The binder covers one face of the β-sheet of CyaY, an iron-sulfur cluster assembly protein from Ralstonia nicotianae, along with the adjoining loops. This surface mixes hydrophobic, polar and charged side chains.

Target sequence: MPPLTESEFLALADAELGRIERTVERAADEVDADIEIGRVGNVLTLEFDDGSKIIINSQTPMQELWVAARAGGFHFRRNDGRWVDTRSGEELYVALSRYVSQQSEVDVTLVAD

Starting minibinder, 65 residues: GIYALELQPGLYLVYDAETKKGAVVDDPNEKPEEVEWEFKFESKEDEEEFEKEMAEALKKQEAQQ

This is the structural model for those sequences.
Amino acid sequence: MPPLTESEFLALADAELGRIERTVERAADEVDADIEIGRVGNVLTLEFDDGSKIIINSQTPMQELWVAARAGGFHFRRNDGRWVDTRSGEELYVALSRYVSQQSEVDVTLVAD
Amino acid sequence: GIYALELQPGLYLVYDAETKKGAVVDDPNEKPEEVEWEFKFESKEDEEEFEKEMAEALKKQEAQQ
């Protein structure tokens, strides 16, 4: 399959950032976690009670979603309709569940709709 | 060293590898002296890999202008 055009990547990344936002809102409500969510353009910010953050953004030159969390920086690339970690192959929502759980200090499971 | 990754025009993730502090700022020359968060890498290998990834991303961003 040919690589995505820049326009195609931007549309998919924008949709995914929106999906993450809705999913985090829903999951936080379910467990009564206090996660503040902000979005500016292609940057989604999650802020936790201890002041820590998770930053999720699209990186167009690499056609990746970047996640900067307490545990480090991670890159996700689209593969067969899913976003997977470029090093581990871990699926995006599995990884985000772990990062969010670490920084909210409650067990949070993120499931994409 | 200090890395300044452009997230979008006018918004940067800055990271100080010596202090492990990060901040999201509108000025790429601003140091993360007020903690937005502090990275807690599980190993030195993870820390070194993160620094390599930041450096590589910066190079790619500069080349894509």

Nothing here has been measured in a laboratory; all structures and outcomes are computed predictions. Each trial edits the incumbent, the best design so far, and is compared with it. Target residues are marked as such; all others are the binder's.

## Trial 1

Q: The starting design has no reliable placement on the target. What does V24E, in strand 3, do?

A: It underperforms in silico and is dropped. The placement remains uncertain, so no contact explains why.

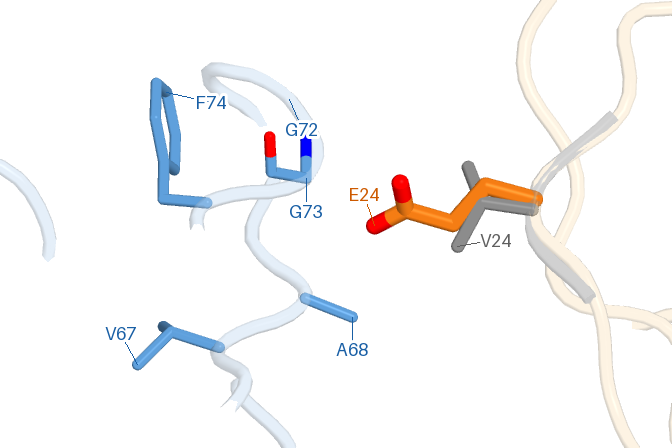
V24E near target V67, A68, G72, G73 and F74, with the old binder overlaid on the new pose (old side chain gray, new orange, target blue). Here and below, any dashes link polar atoms that lie close in one sampled model; only those that persist from model to model count as bonds in the text.

## Trial 2

Q: What about Q8N, which shortens an amide side chain in strand 1?

A: It ranks worse and is discarded, again with no dependable interface to interpret.

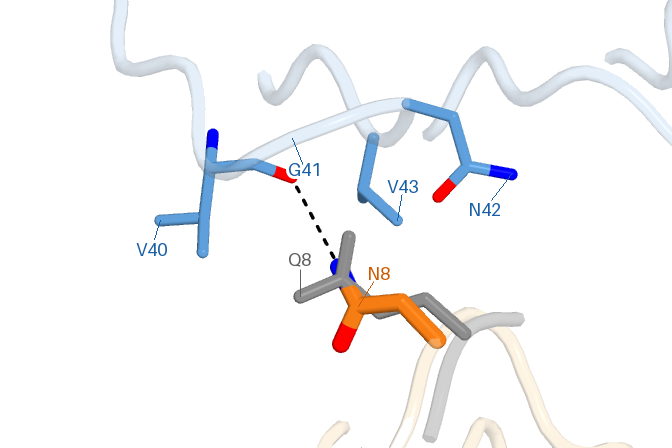
Q8N beside target V40, G41, N42 and V43.

## Trial 3

Q: How do D16N in strand 2, A17P in a loop and E49D in the helix fare together?

A: Predicted binding is essentially unchanged. The binder still lacks a settled position, and the start remains the incumbent.

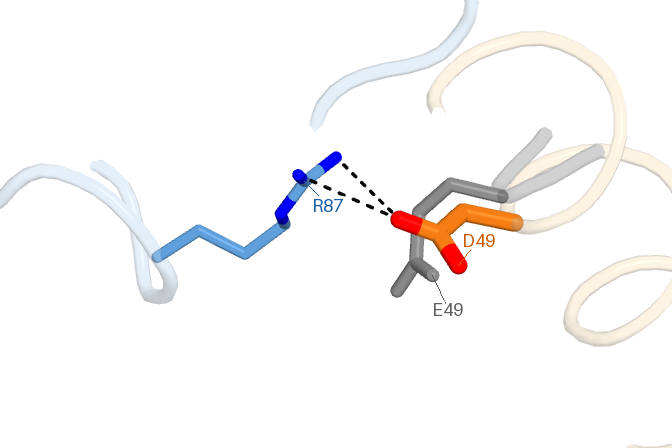
E49D with target R87.

## Trial 4

Q: What if V24E and E49D are combined with L5M in strand 1?

A: The combination comes out ahead in the prediction and becomes the incumbent. A defined interface appears: M5 rests against target W66, and D49 forms a salt bridge with target R87. E24 hydrogen-bonds to target T45, pairs with target K53 and touches target I55. Matching charges and hydrophobic packing probably cooperate, but no edit can be credited alone.

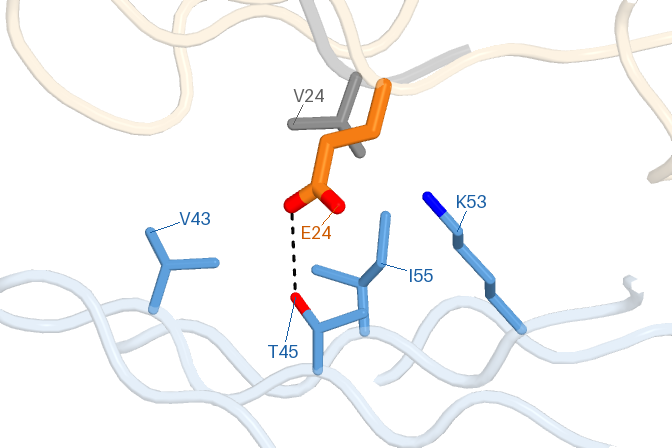
V24E among target V43, T45, K53 and I55.

## Trial 5

Q: M5 contacts target W66, E38 in strand 4 grazes target R70, and helix residue M54 has no lasting contact. What follows from M5K, E38D and M54L?

A: Predicted binding is greatly reduced, and the incumbent stays. The placement becomes unreliable, perhaps because lysine brings charge into a hydrophobic contact, though the other edits may contribute.

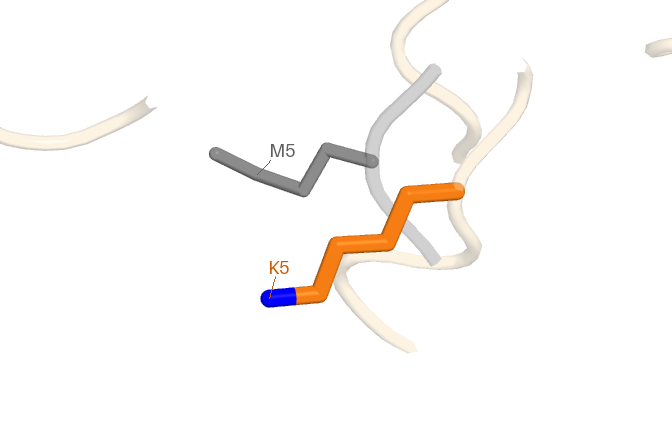
M5K, with the old binder overlaid on the new pose.

## Trial 6

Q: Loop residue K40 lies against target R70, their backbones hydrogen-bonded. In the helix, E53 hydrogen-bonds to target H75, L58 has no regular partner, and K60 brushes target M62. What do K40D, E53D, L58H and K60E do?

A: They outperform the incumbent in silico, and all are kept. D53 now hydrogen-bonds to both target W66 and H75, while D40 preserves the backbone bond. H58 and E60 make no lasting contact, and Q8 loses a hydrogen bond to target N42. The shorter acid at 53 may fit better, although it is not tested alone.

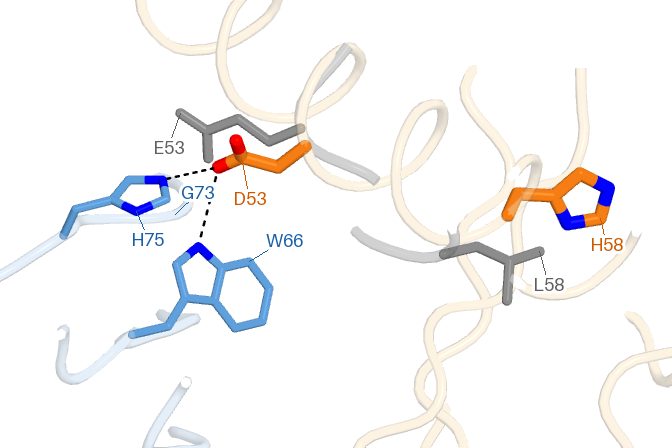
E53D and L58H with target W66, G73 and H75.

## Trial 7

Q: Q8 touches target V40 and V43, L11 in strand 2 meets target V43, and W37 in strand 4 covers target S52, K53 and I55. How do Q8I, L11W and W37N fare?

A: The variant ranks far worse and is dropped. It has no clear placement, possibly because tryptophan crowds position 11 while asparagine removes packing surface at 37.

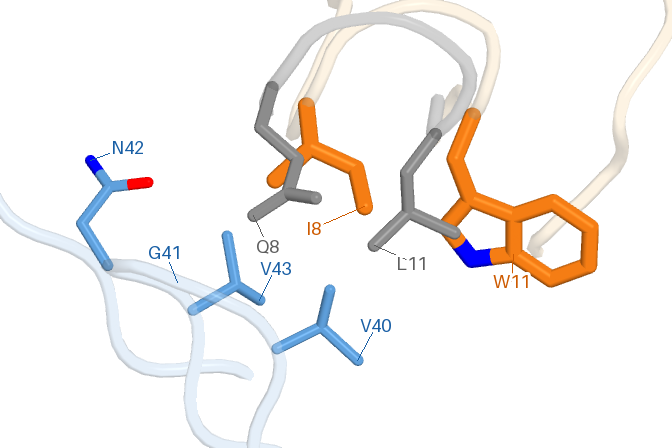
Q8I and L11W near target V40, G41, N42 and V43.

## Trial 8

Q: E24 bonds with target T45 and K53, D40 holds the backbone of target R70, and helix residues A55 and H58 lack steady partners. What about E24V, D40N, A55K and H58Q?

A: They probably come out behind in the prediction and are not kept. N40 retains the backbone bond, and Q8 regains its bond to target N42. V24 still touches target I55 but cannot make glutamate's polar contacts, a possible cost.

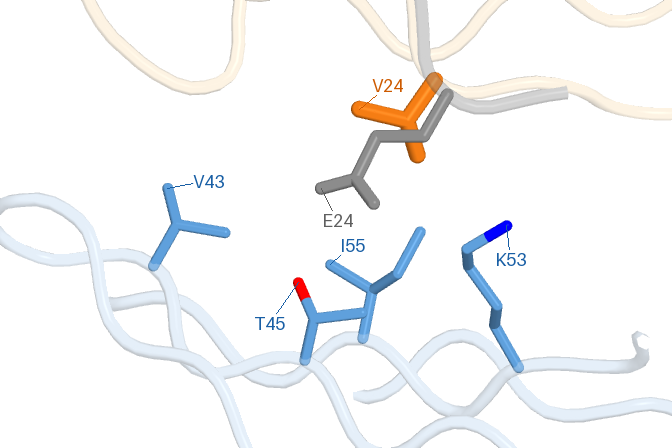
E24V among target V43, T45, K53 and I55.

## Trial 9

Q: Q8 lies on target V40 and V43. Loop residues F39, D40 and E42 run along target A69, R70 and A71, with E42 hydrogen-bonding to target Q102. What happens with Q8H, F39W, D40E and E42F?

A: Predicted binding is sharply reduced, so the incumbent stands. No trustworthy pose remains. Larger side chains may disrupt the loop's fit, but their effects cannot be separated.

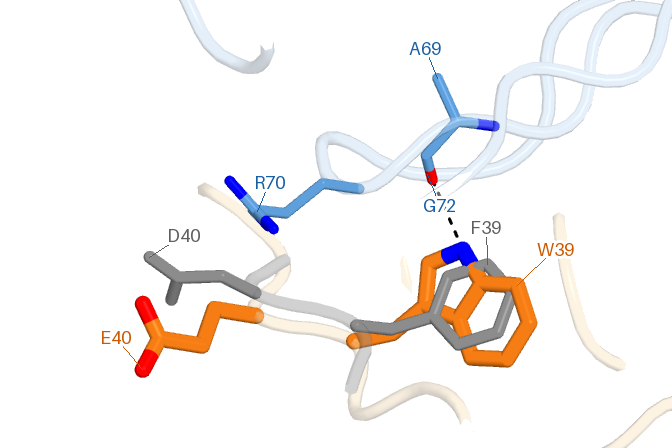
F39W and D40E beside target A69, R70 and G72.

## Trial 10

Q: L7, in strand 1, nestles against target V43 and I55. What does L7Q do?

A: It underperforms heavily in silico and is rejected. This edit alone leaves the placement uncertain, suggesting that these hydrophobic target residues need a nonpolar partner.

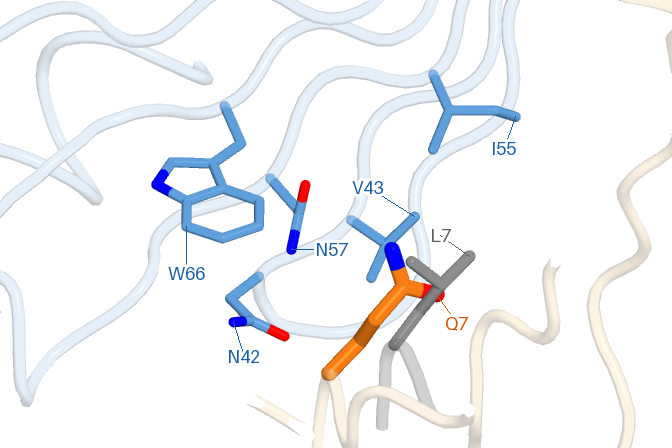
L7Q with target N42, V43, I55, N57 and W66.

## Trial 11

Q: Q61, late in the helix, has no persistent target contact. Does Q61R matter?

A: Predicted binding is improved, and R61 is carried forward. It has no persistent contact either, so the contacts leave the gain unexplained.

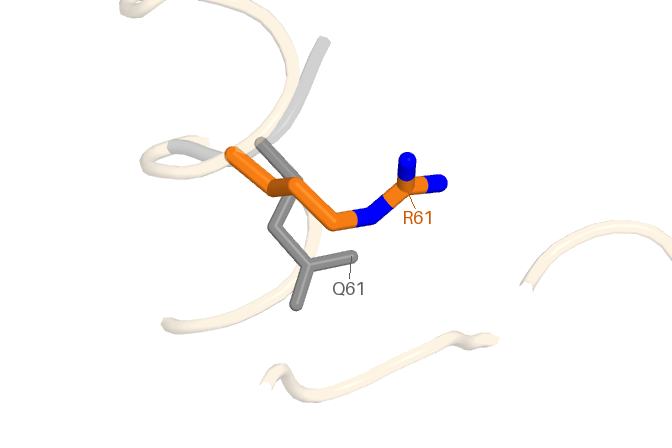
Q61R, with no target residue close enough to draw.

## Trial 12

Q: D49 forms a salt bridge with target R87. How does D49Q compare?

A: It ranks worse, and aspartate stays. Q49 only skims target H75 and R87, and nearby E45 also loses its bridge to that arginine. Negative charge appears useful here.

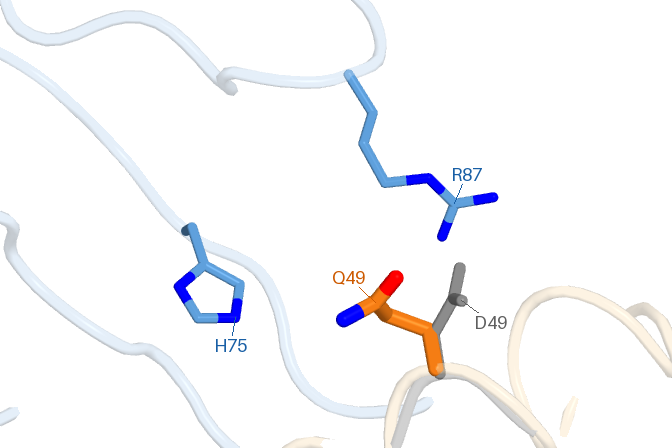
D49Q near target H75 and R87.

## Trial 13

Q: M5 meets target W66, E24 target T45 and K53, D49 target R87, and D53 target W66 and H75. What comes of M5F, E24V, D49L and D53A?

A: The set falls far behind in the prediction and is discarded. The binder loses its defined position, plausibly because acidic partners for the target's polar groups vanish together, though F5 may contribute.

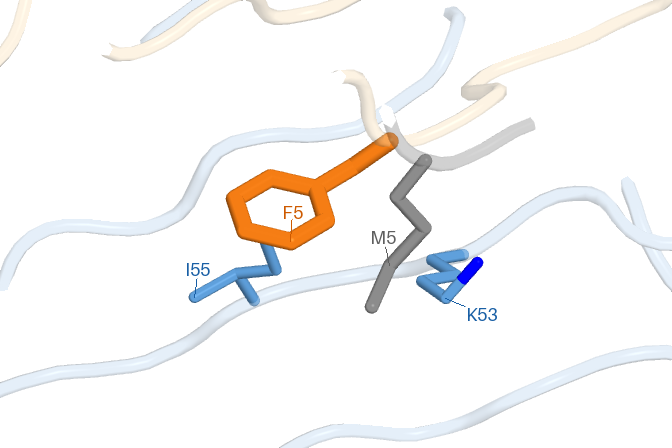
M5F near target K53 and I55, with the old binder overlaid on the new pose.

## Trial 14

Q: A55, in the helix, has no steady partner on the target. What about A55R?

A: It probably ranks worse and is left out. R55 finds no partner, while L11, W37 and F50 lose packing against target V43, I55 and G72 respectively. Any harm is likely indirect.

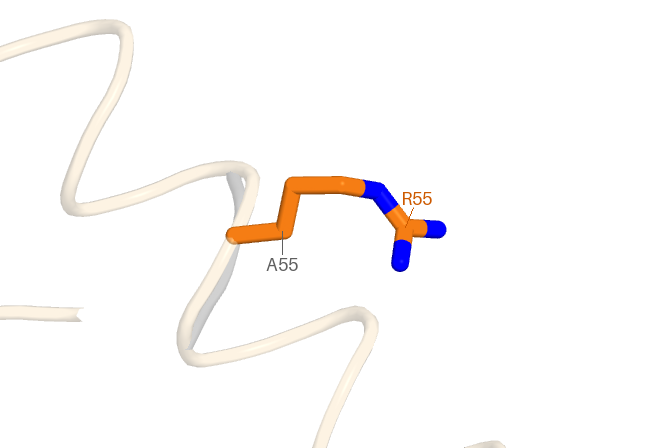
A55R, with no target residue within drawing range.

## Trial 15

Q: M5 leans on target W66. What does M5Y change?

A: Predicted binding is reduced, so methionine remains. Y5 keeps that contact and adds a hydrogen bond to target Q59, but W37 loses its packing on target I55. The rigid ring may shift the binder unfavorably despite the added contacts.

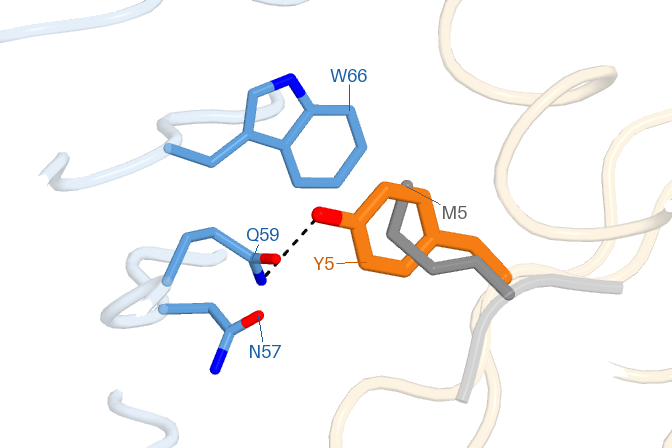
M5Y with target N57, Q59 and W66.

## Trial 16

Q: W37 spans target S52, K53 and I55. How does W37Y fare?

A: It outperforms the incumbent in silico and replaces it. Y37 still covers target K53 and I55, while E24 loses its bonds to target T45 and K53. The smaller ring may sit more comfortably, but the contacts do not explain the gain.

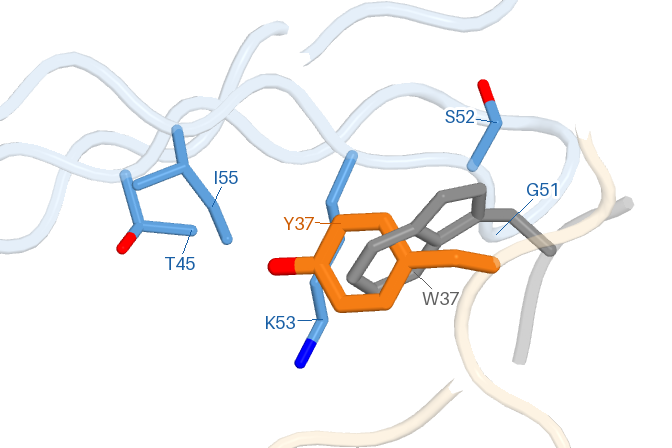
W37Y beside target T45, G51, S52, K53 and I55.

## Trial 17

Q: E24 now only grazes target T45 and I55. What does E24V do alone?

A: It ranks far worse, and glutamate is retained. V24 settles against target I55, but Y37 loses its packing on target K53 and I55, and L7 loses a backbone hydrogen bond to target N57. In this setting, glutamate may help keep the binder's sheet aligned.

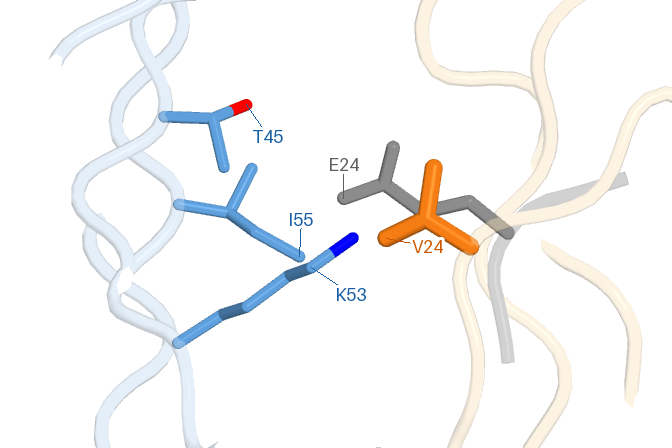
E24V with target T45, K53 and I55.

## Trial 18

Q: Loop residue F41 rests on target A71 and G72. What is the effect of F41H?

A: It comes out far behind in the prediction and is dropped. H41 makes only glancing contact, and F39 loses its packing on target R70. The smaller, more polar ring probably covers this loop poorly.

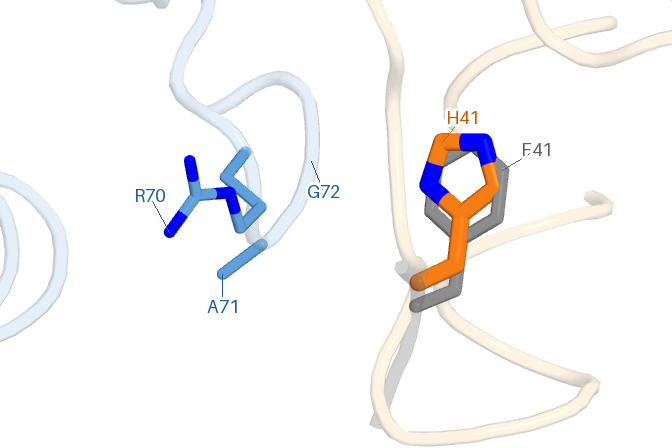
F41H beside target R70, A71 and G72.

## What the predictions favor

The best design comes from trial 16 and carries L5M, V24E, W37Y, K40D, E49D, E53D, L58H, K60E and Q61R. It ranks far better than the start, and its interface is predicted with moderate confidence.

Final sequence: GIYAMELQPGLYLVYDAETKKGAEVDDPNEKPEEVEYEFDFESKEDEEDFEKDMAEAHKEREAQQ

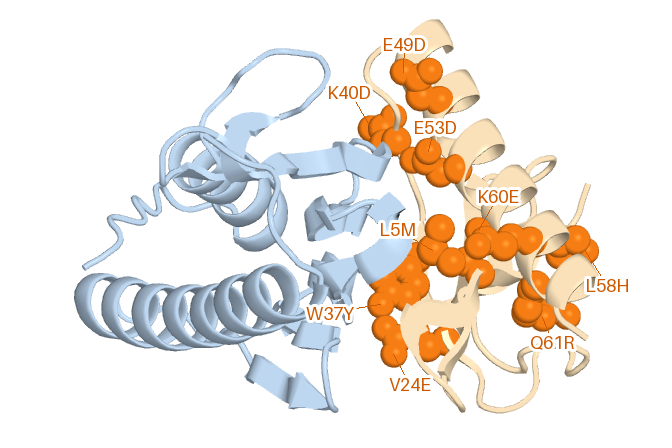
The final complex, with the target pale blue, the binder pale orange and side chains that differ from the start as orange spheres.

The predictions favor hydrophobic cover for the target's sheet: leucine at 7 against target V43 and I55, methionine over tyrosine at 5 against target W66, and tyrosine over tryptophan at 37 against target K53 and I55. They also favor phenylalanine at 41 on target A71 and G72. L11, L13, F39 and F50 extend this packing, though none is tested alone.

Around that core, they favor acids: aspartate at 49 facing target R87 and, once the interface is established, glutamate at 24. D53's hydrogen bonds to target W66 and H75 look useful, on evidence from combined edits only. Position 40 bonds to target R70 through its backbone, whether it holds lysine, aspartate or asparagine. Arginine at 61 is preferred without an evident reason.

The predictions argue against making 7 or 41 more polar, neutralizing 49, or returning 24 to valine.